# A nanobody against a Vagococcus SCP2 domain-containing protein

Target, an SCP2 domain-containing protein from Vagococcus: MLEERRKAEMISHELLRYFFTQRTKGIQMSIVFEDNQFVVTVQGEMANSPQDLEDFTWLLSVERDPDLDEYAEGLVGTHHEAEDFALLGIMTDKAEVDFTEGKLTVKLYRAFLFQK

Starting nanobody, numbered sequentially like the target: QVQLVESGGGLVQAGGSLRLSCAASGRTRSAQAMGWFRQAQGKEREFVATITRIGDRTYYTNSVKGRFTISRDDATNTVYLQMNSLKPEDTAIYYCAAALVTYSGGNNEPSLYNYWGQGTQVTVSS

Predicted structure:
């Protein structure tokens, strides 16, 4: 659990970086820990849909790879290039991206991997 | 690189029912909305229904409301269109589509969709 809280912090930090590139007027964020996963949600208000939103969504869709968690973790927050957002895909199971009524919403889901 | 394969089309009498399936494969995580469109002979492709990933919101064109239901099974990466009370004017090729972004208004324009299936024929006889 402590390790998963650290991953939630890193995922949140990287997701916020995308929103800051988009000149948002306000940002709301939540991190919710559930029994079997955590969910990071960031919402930001902006006048227009980001021009790179499809590219961002594509990068978020990179398949999760638990074997790369520590590699991705070491790189998060040290890069400023657009392709760095693929690290979010590597660390998460599902992404939901929506631009509705001047608000961008991104939700990232990460299941806990444990043995019963 | 999302591949979409429709199935379940066929010939049915007016008043009957069909269930269309759309199996998705490839980079299916990228799809934020899935939709059904149809094209009757000699007409342009028109919106039928869409389902979004966020909120599982559903949208329908007016002529099918109350008769058609779109649904999604994430475990099998499959989207369904249950079509009830079919009418001859429902006769068309039905296409499944996937979009990378969800917009207001339920993604009801074909230009908002990035990936398309090859289509399945639905024919409703009187």
């Amino acid at each position: 659990m402590l390790e998963e809280r650290r991953k939630a912090e890193m995922i949140s930090h990287e997701l916020l970086r995308y929103f800051f590139t988009q000149r948002t007027k306000g940002i709301q964020m939540s991190i919710v820990f559930e029994d079997n996963q955590f969910v990071v949600t960031v919402q930001g208000e902006m006048a227009n849909s980001p021009q790179d939103l499809e590219d961002f969504t594509w990068l978020l869709s990179v398949e999760r790879d638990p074997d790369l968690d520590e590699y991705a973790e070491g790189l998060v927050g040290t890069h400023h290039e657009a392709e760095d957002f693929a690290l979010l895909g590597i660390m998460t199971d599902k992404a939901e991206v929506d631009f509705t009524e001047g608000k961008l919403t991104v939700k990232l889901y990460r299941a806990f991997l444990f043995q019963k | 690189q999302v591949q979409l394969v429709e199935s379940g089309g066929g010939l049915v009498q007016a008043g009957g029912s069909l269930r269309l399936s759309c199996a998705a494969s490839g980079r299916t995580r990228s799809a934020q909305a899935m939709g059904w469109f149809r094209q009757a002979q000699g007409k342009e492709r028109e919106f039928v229904a869409t389902i979004t990933r966020i909120g599982d919101r559903t949208y329908y064109t007016n002529s099918v409301k109350g008769r058609f239901t779109i649904s999604r099974d994430d475990a099998t990466n499959t989207v369904y269109l249950q079509m009830n009370s079919l009418k001859p004017e429902d006769t068309a090729i039905y296409y499944c589509a996937a979009a990378l972004v969800t917009y207001s208004g339920g993604n009801n324009e074909p230009s908002l969709y990035n990936y398309w299936g090859q289509g399945t024929q639905v024919t409703v006889s009187s």

Every structure and binding effect described here is computed, not measured.

## Contacts spanning helix and strand

Do p.Arg27Met, p.Ile54His, p.Leu100Tyr and p.Thr102Arg together make the starting nanobody a better or a worse binder? A much worse one, by prediction. In the baseline, binder Arg27 hydrogen-bonds to target Trp58 and Ser61, which methionine's side chain cannot mimic. Binder Ile54, Leu100 and Thr102 rest against the target's Glu96, Glu54 and Asp98, respectively. The variant has no reliable pose, and no single swap can be blamed.

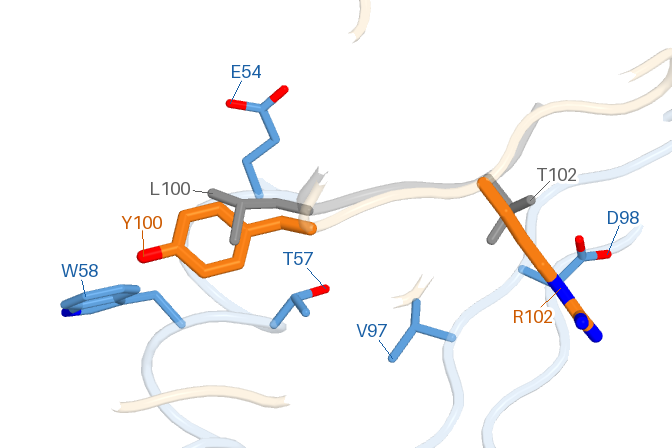
Swaps p.Thr102Arg and p.Leu100Tyr overlaid on the baseline pose near target Glu54 and Asp98, with old side chains gray, new ones orange and target residues blue. These views use one predicted model apiece and draw its polar contacts as dashes; the text counts only contacts that most of the models share.

With p.Arg27Phe, p.Gln32Val, p.Thr102Arg and p.Asn114Arg, is predicted binding stronger or weaker? Far weaker. Binder Gln32 normally hydrogen-bonds to the backbone of target Ala95 and Val97. Nonpolar side chains at binder positions 27 and 32 may leave such partners unsatisfied, but without a dependable pose their effects cannot be separated from those of the new arginines.

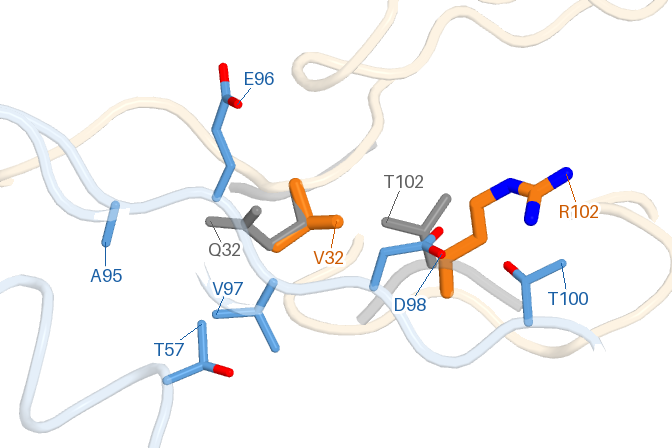
Swaps p.Thr102Arg and p.Gln32Val overlaid on the baseline pose beside target Ala95 through Asp98.

## CDR3 at the strand and Glu54

How does p.Thr102Val alter the interaction with the target? The modelled interaction is enhanced, and this variant becomes the baseline. Like threonine, valine lies against target Asp98 and pairs its backbone with target Phe99. The unchanged contacts do not explain the gain. Valine does suit extended strands, and replacing a hydroxyl with a methyl may make burial cheaper.

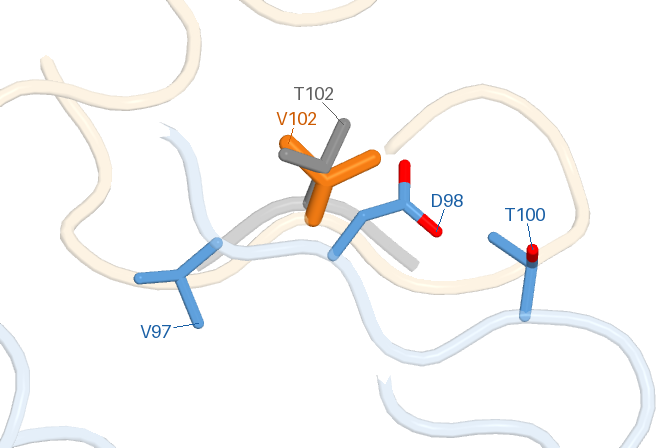
Swap p.Thr102Val beside target Val97, Asp98 and Thr100.

What effect does p.Asn114Arg have on binding? A neutral one: predicted binding is about the same, so the baseline keeps asparagine. This CDR3 residue trades a hydrogen bond to target Glu54 for a salt bridge. The charges match, but the cost of desolvating and ordering arginine may offset the attraction.

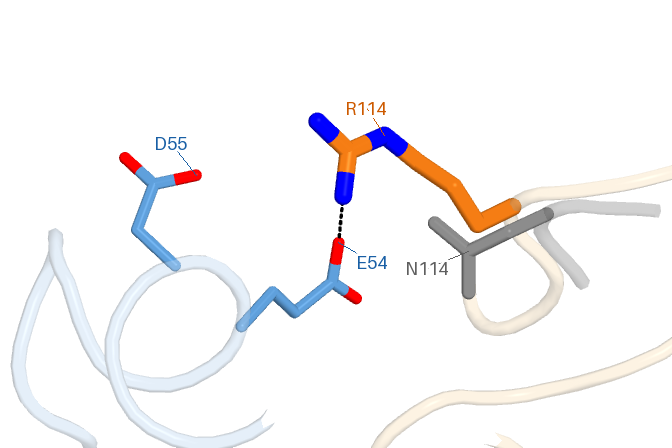
Swap p.Asn114Arg near target Glu54 and Asp55.

## CDR1 along the helix and its neighbours

Would p.Ser30Lys make the nanobody worse or better at binding? Far worse, according to the model, which no longer settles on a pose. The small binder Ser30 sits against target Trp58 in the helix. Lysine may be too long, or its charge unwelcome so close to binder Arg27 and Arg29.

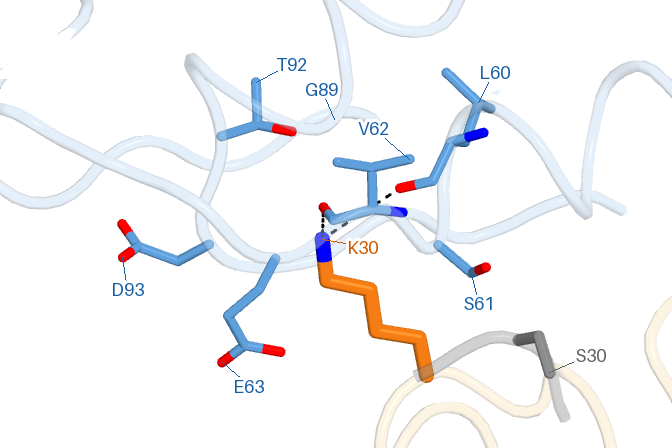
Swap p.Ser30Lys with target Leu60, Ser61, Val62 and Asp93.

Do p.Arg27Val and p.Asn114Tyr give a better or a worse binder? A much worse one is predicted, with its placement uncertain. Valine lacks the reach and hydrogen-bond donors that binder Arg27 offers target Trp58, Ser61 and Val62. Tyrosine also replaces the asparagine bonded to target Glu54, so either swap could be responsible.

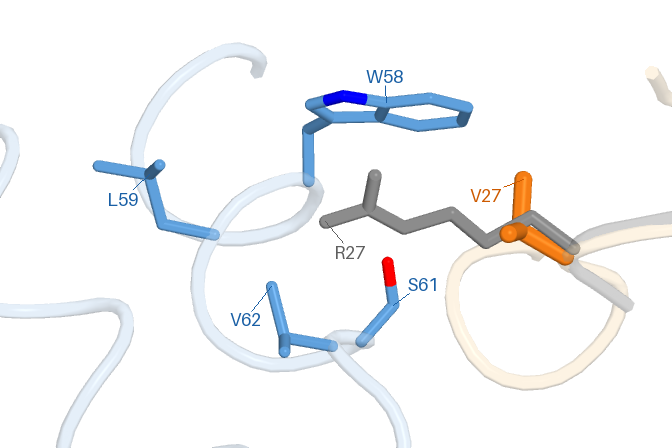
Swap p.Arg27Val overlaid on the baseline pose beside target Trp58, Ser61 and Val62.

Is binding stronger or weaker with p.Gln32Tyr? Much weaker in the prediction, which yields no trustworthy pose. Binder Gln32 fits against target Thr57, Glu96 and Val97 while bonding to the strand's backbone. Its amide can both donate and accept hydrogen bonds, and a bulky ring probably cannot reproduce that geometry.

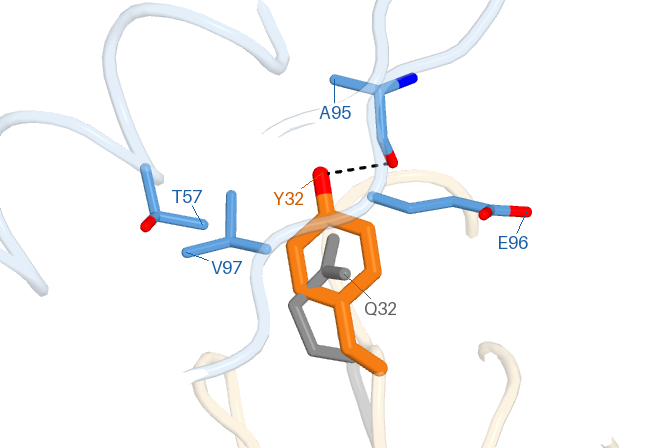
Swap p.Gln32Tyr among target Thr57, Ala95, Glu96 and Val97.

How do p.Arg29Tyr, p.Ser30Arg, p.Leu100Asp and p.Tyr103Phe change the interaction? The computed interaction is greatly diminished and the pose unresolved. Binder Arg29 normally bonds to the backbone of target Leu60, Val62, Thr92 and Asp93, a cluster tyrosine is poorly equipped to serve. The variant also puts a long cation at binder position 30, brings an acid toward target Glu54 and removes a hydroxyl from the ring touching target Phe99. Any of these could contribute.

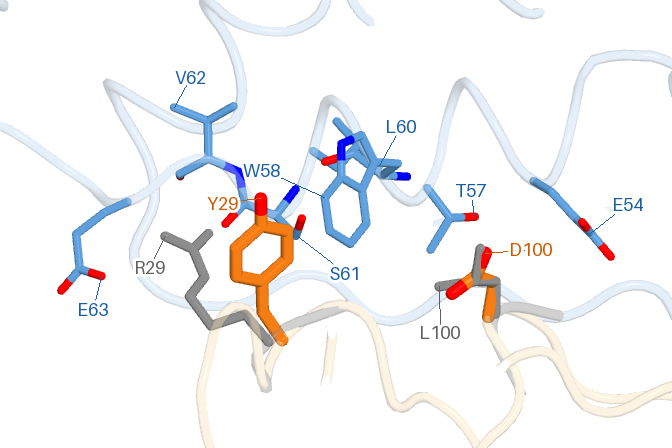
Swaps p.Arg29Tyr and p.Leu100Asp overlaid on the baseline pose near target Glu54, Leu60 and Val62.

What is the effect of p.Arg29Lys with p.Ser30Ala? Favourable: predicted binding improves, and both swaps enter the baseline. Lysine keeps the backbone bonds to target Leu60, Val62 and Thr92, exchanges the one to Asp93 for one to Gly89, and now touches Lys94. Its compact charged tip may suit these carbonyls, while alanine preserves the contact with target Trp58 using a nonpolar methyl. Neither swap can be credited alone.

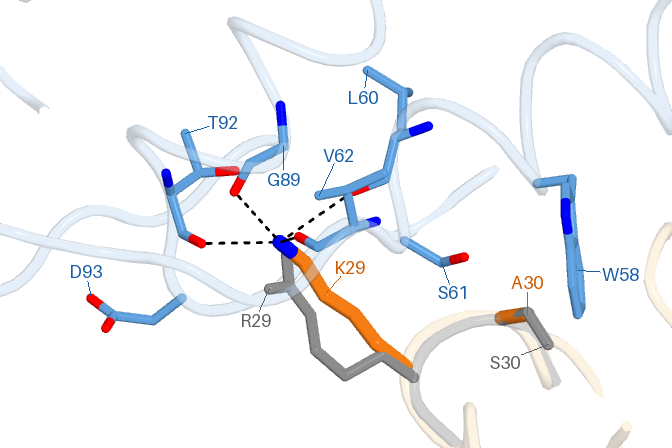
Swaps p.Arg29Lys and p.Ser30Ala beside target Trp58, Leu60, Val62, Gly89 and Thr92.

## CDR2 and CDR3 around the acidic residues

On this baseline, would p.Asn114Arg make binding worse or better? Far worse, as modelled. The hydrogen bond from binder Asn114 to target Glu54 gives way to a complex with no dependable pose. The earlier contacts do not explain why a previously neutral swap behaves this way, so its effect may depend on the surrounding sequence.

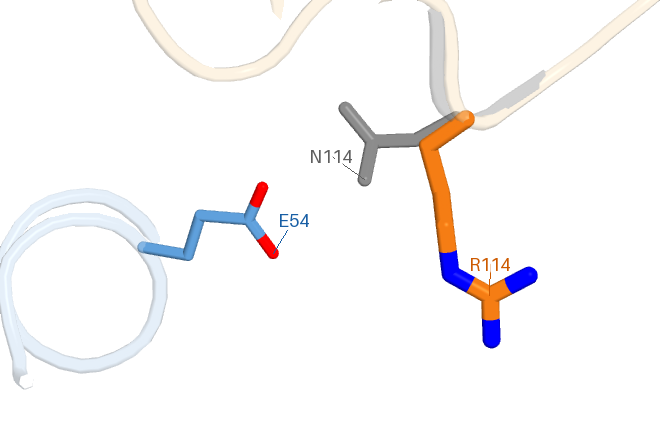
Swap p.Asn114Arg overlaid on the baseline pose next to target Glu54.

Do p.Arg53Gln, p.Ile54Phe, p.Tyr103Trp and p.Asn114Arg produce a better or a worse binder? A better one by prediction, and all four carry forward. CDR2 actually touches less: binder Gln53 gives up arginine's contacts with target Lys94 and Glu96, and Phe54 keeps only target Glu96, losing Asp98, Thr105 and Lys107.

CDR3 touches more. Binder Trp103 reaches beyond target Phe99 to Ser49 and Leu53, and binder Arg114 forms a salt bridge with target Glu54. Binder Leu100 gains contact with target Thr57, and binder Val102 adds a backbone bond to target Val97. The broader ring may seat the loop better, though no swap is isolated.

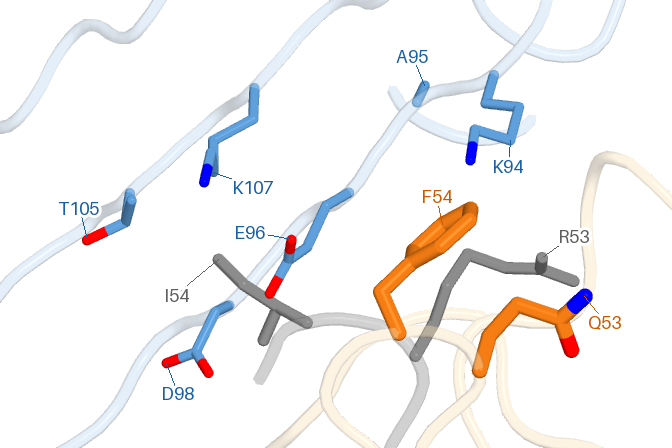
Swaps p.Ile54Phe and p.Arg53Gln near target Lys94, Glu96, Asp98 and Lys107.

Is the variant with p.Leu112Gly and p.Tyr115Met stronger or weaker at binding? Neither; it is predicted to be about equal, and the baseline stands. Binder position 112 only grazes target Glu54 with either residue. Met115 loses tyrosine's contact with target Trp58, while binder Trp103 picks up target Glu54. The two swapped positions appear peripheral.

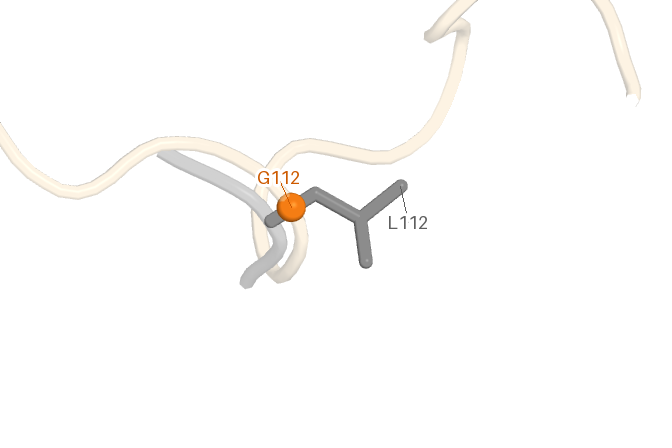
Swap p.Leu112Gly, with no target residue near enough to draw.

## CDR1 and CDR3 across the site

How do p.Ala30Ser, p.Val101Ile, p.Val102Thr and p.Trp103Phe affect the interaction? It is predicted to be sharply diminished, with no convincing pose. Binder Val101 nestles against target Leu53, Glu54 and Val97, where isoleucine might be crowded. Phenylalanine offers less surface than tryptophan, and the other swaps restore hydroxyls beside target Trp58 and Asp98. These modest changes may add up.

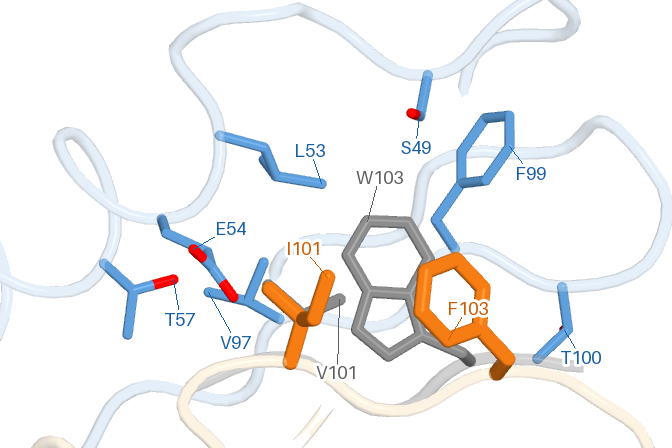
Swaps p.Val101Ile and p.Trp103Phe overlaid on the baseline pose near target Ser49, Leu53, Val97 and Phe99.

What do p.Arg27Val, p.Ala30Arg, p.Arg57Tyr and p.Leu100Phe do to binding? The effect is strongly unfavourable in the model, and the pose is uncertain. Two swaps revisit suspect CDR1 changes beside target Trp58. Tyrosine cannot keep binder Arg57's salt bridge to target Asp98, and phenylalanine adds bulk where binder Leu100 meets target Glu54 and Thr57. Their separate costs are unknown.

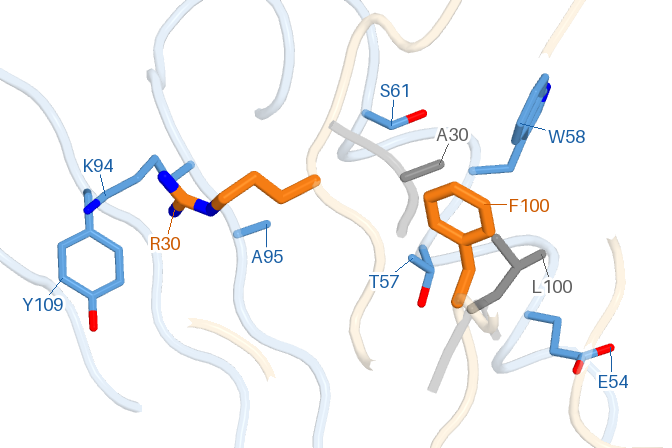
Swaps p.Leu100Phe and p.Ala30Arg overlaid on the baseline pose near target Glu54, Thr57 and Trp58.

Would p.Lys29Arg, p.Ala30Ile, p.Trp103Tyr and p.Ser104Asp make binding worse or better? Neither, by prediction, so the baseline stays. Binder Arg29 adds hydrogen bonds to target Thr92 and Asp93, and binder Ile30 reaches target Ser61 as well as Trp58. Binder Asp104 keeps the bond to target Glu101's backbone and touches target Thr100.

However, binder Tyr103 loses target Ser49 and Leu53, binder Gln32 loses target Thr57, and binder Val101 loses target Glu54. Gains and losses may cancel. Isoleucine's fit suggests that binder position 30 accepts some nonpolar bulk.

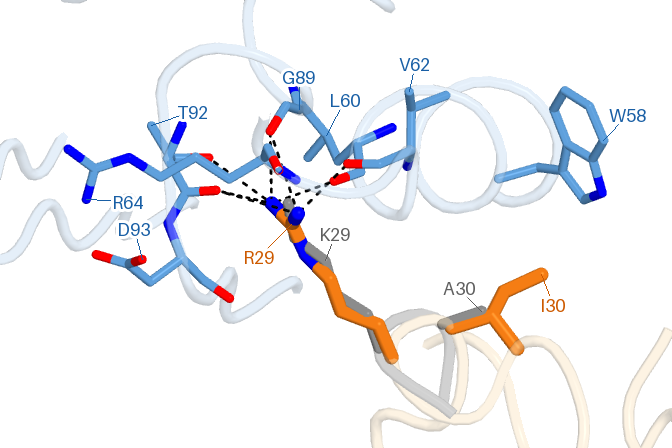
Swaps p.Lys29Arg and p.Ala30Ile beside target Trp58, Val62, Thr92 and Asp93.

Do p.Lys29Arg and p.Val102Thr make a better or a worse binder? A far worse one is predicted, without a reliable pose. Binder Lys29 serves the target's cluster of carbonyls, and Val102 pairs with target Val97 and Phe99. Arginine was tolerated in the previous variant and valine outperformed threonine earlier, so suspicion falls on p.Val102Thr. Yet both restored residues coexist in the starting complex, so context probably matters.

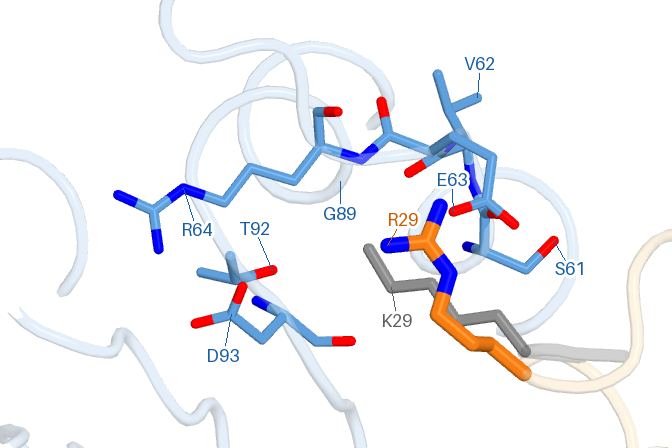
Swap p.Lys29Arg overlaid on the baseline pose near target Val62, Gly89, Thr92 and Asp93.

## What the target asks of a binder

The best design combines p.Arg29Lys, p.Ser30Ala, p.Arg53Gln, p.Ile54Phe, p.Thr102Val, p.Tyr103Trp and p.Asn114Arg. It has a confidently modelled interface and is predicted to bind far better than the starting nanobody.

Its sequence: QVQLVESGGGLVQAGGSLRLSCAASGRTKAAQAMGWFRQAQGKEREFVATITQFGDRTYYTNSVKGRFTISRDDATNTVYLQMNSLKPEDTAIYYCAAALVVWSGGNNEPSLYRYWGQGTQVTVSS

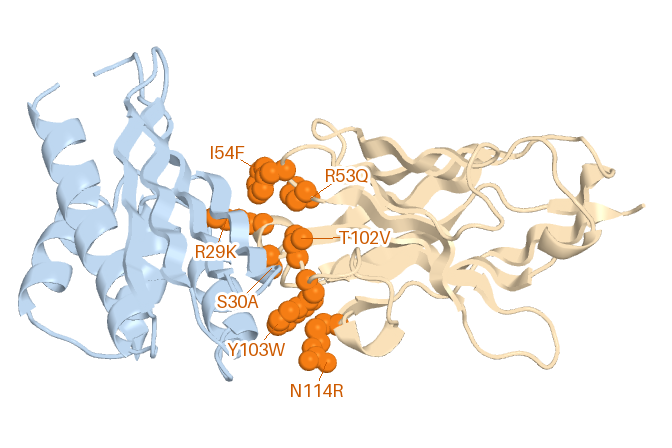
The whole final complex, with the target pale blue, the binder pale orange and side chains that differ from the start as orange spheres.

In CDR1, the predictions favor side chains that bond to the target's backbone: Arg27 at target Trp58, lysine or arginine at position 29 near target Leu60, Val62 and Thr92, and Gln32 at target Ala95 and Val97. Binder position 30 suits an uncharged residue such as alanine against target Trp58.

In CDR3, they favor nonpolar Leu100 and Val101 against the target helix, Val102 paired with the target strand, and a broad aromatic at 103 beside target Leu53 and Phe99. Binder Arg57, in CDR2, and Arg114 complement target Asp98 and Glu54, although Arg114 shows no benefit alone.

The predictions argue most directly against lysine at binder position 30 and tyrosine at 32, and prefer valine to threonine at 102. Replacing binder Arg27 or Leu100, or putting arginine at 30 or 102, also looks risky, though that evidence comes only from combined swaps.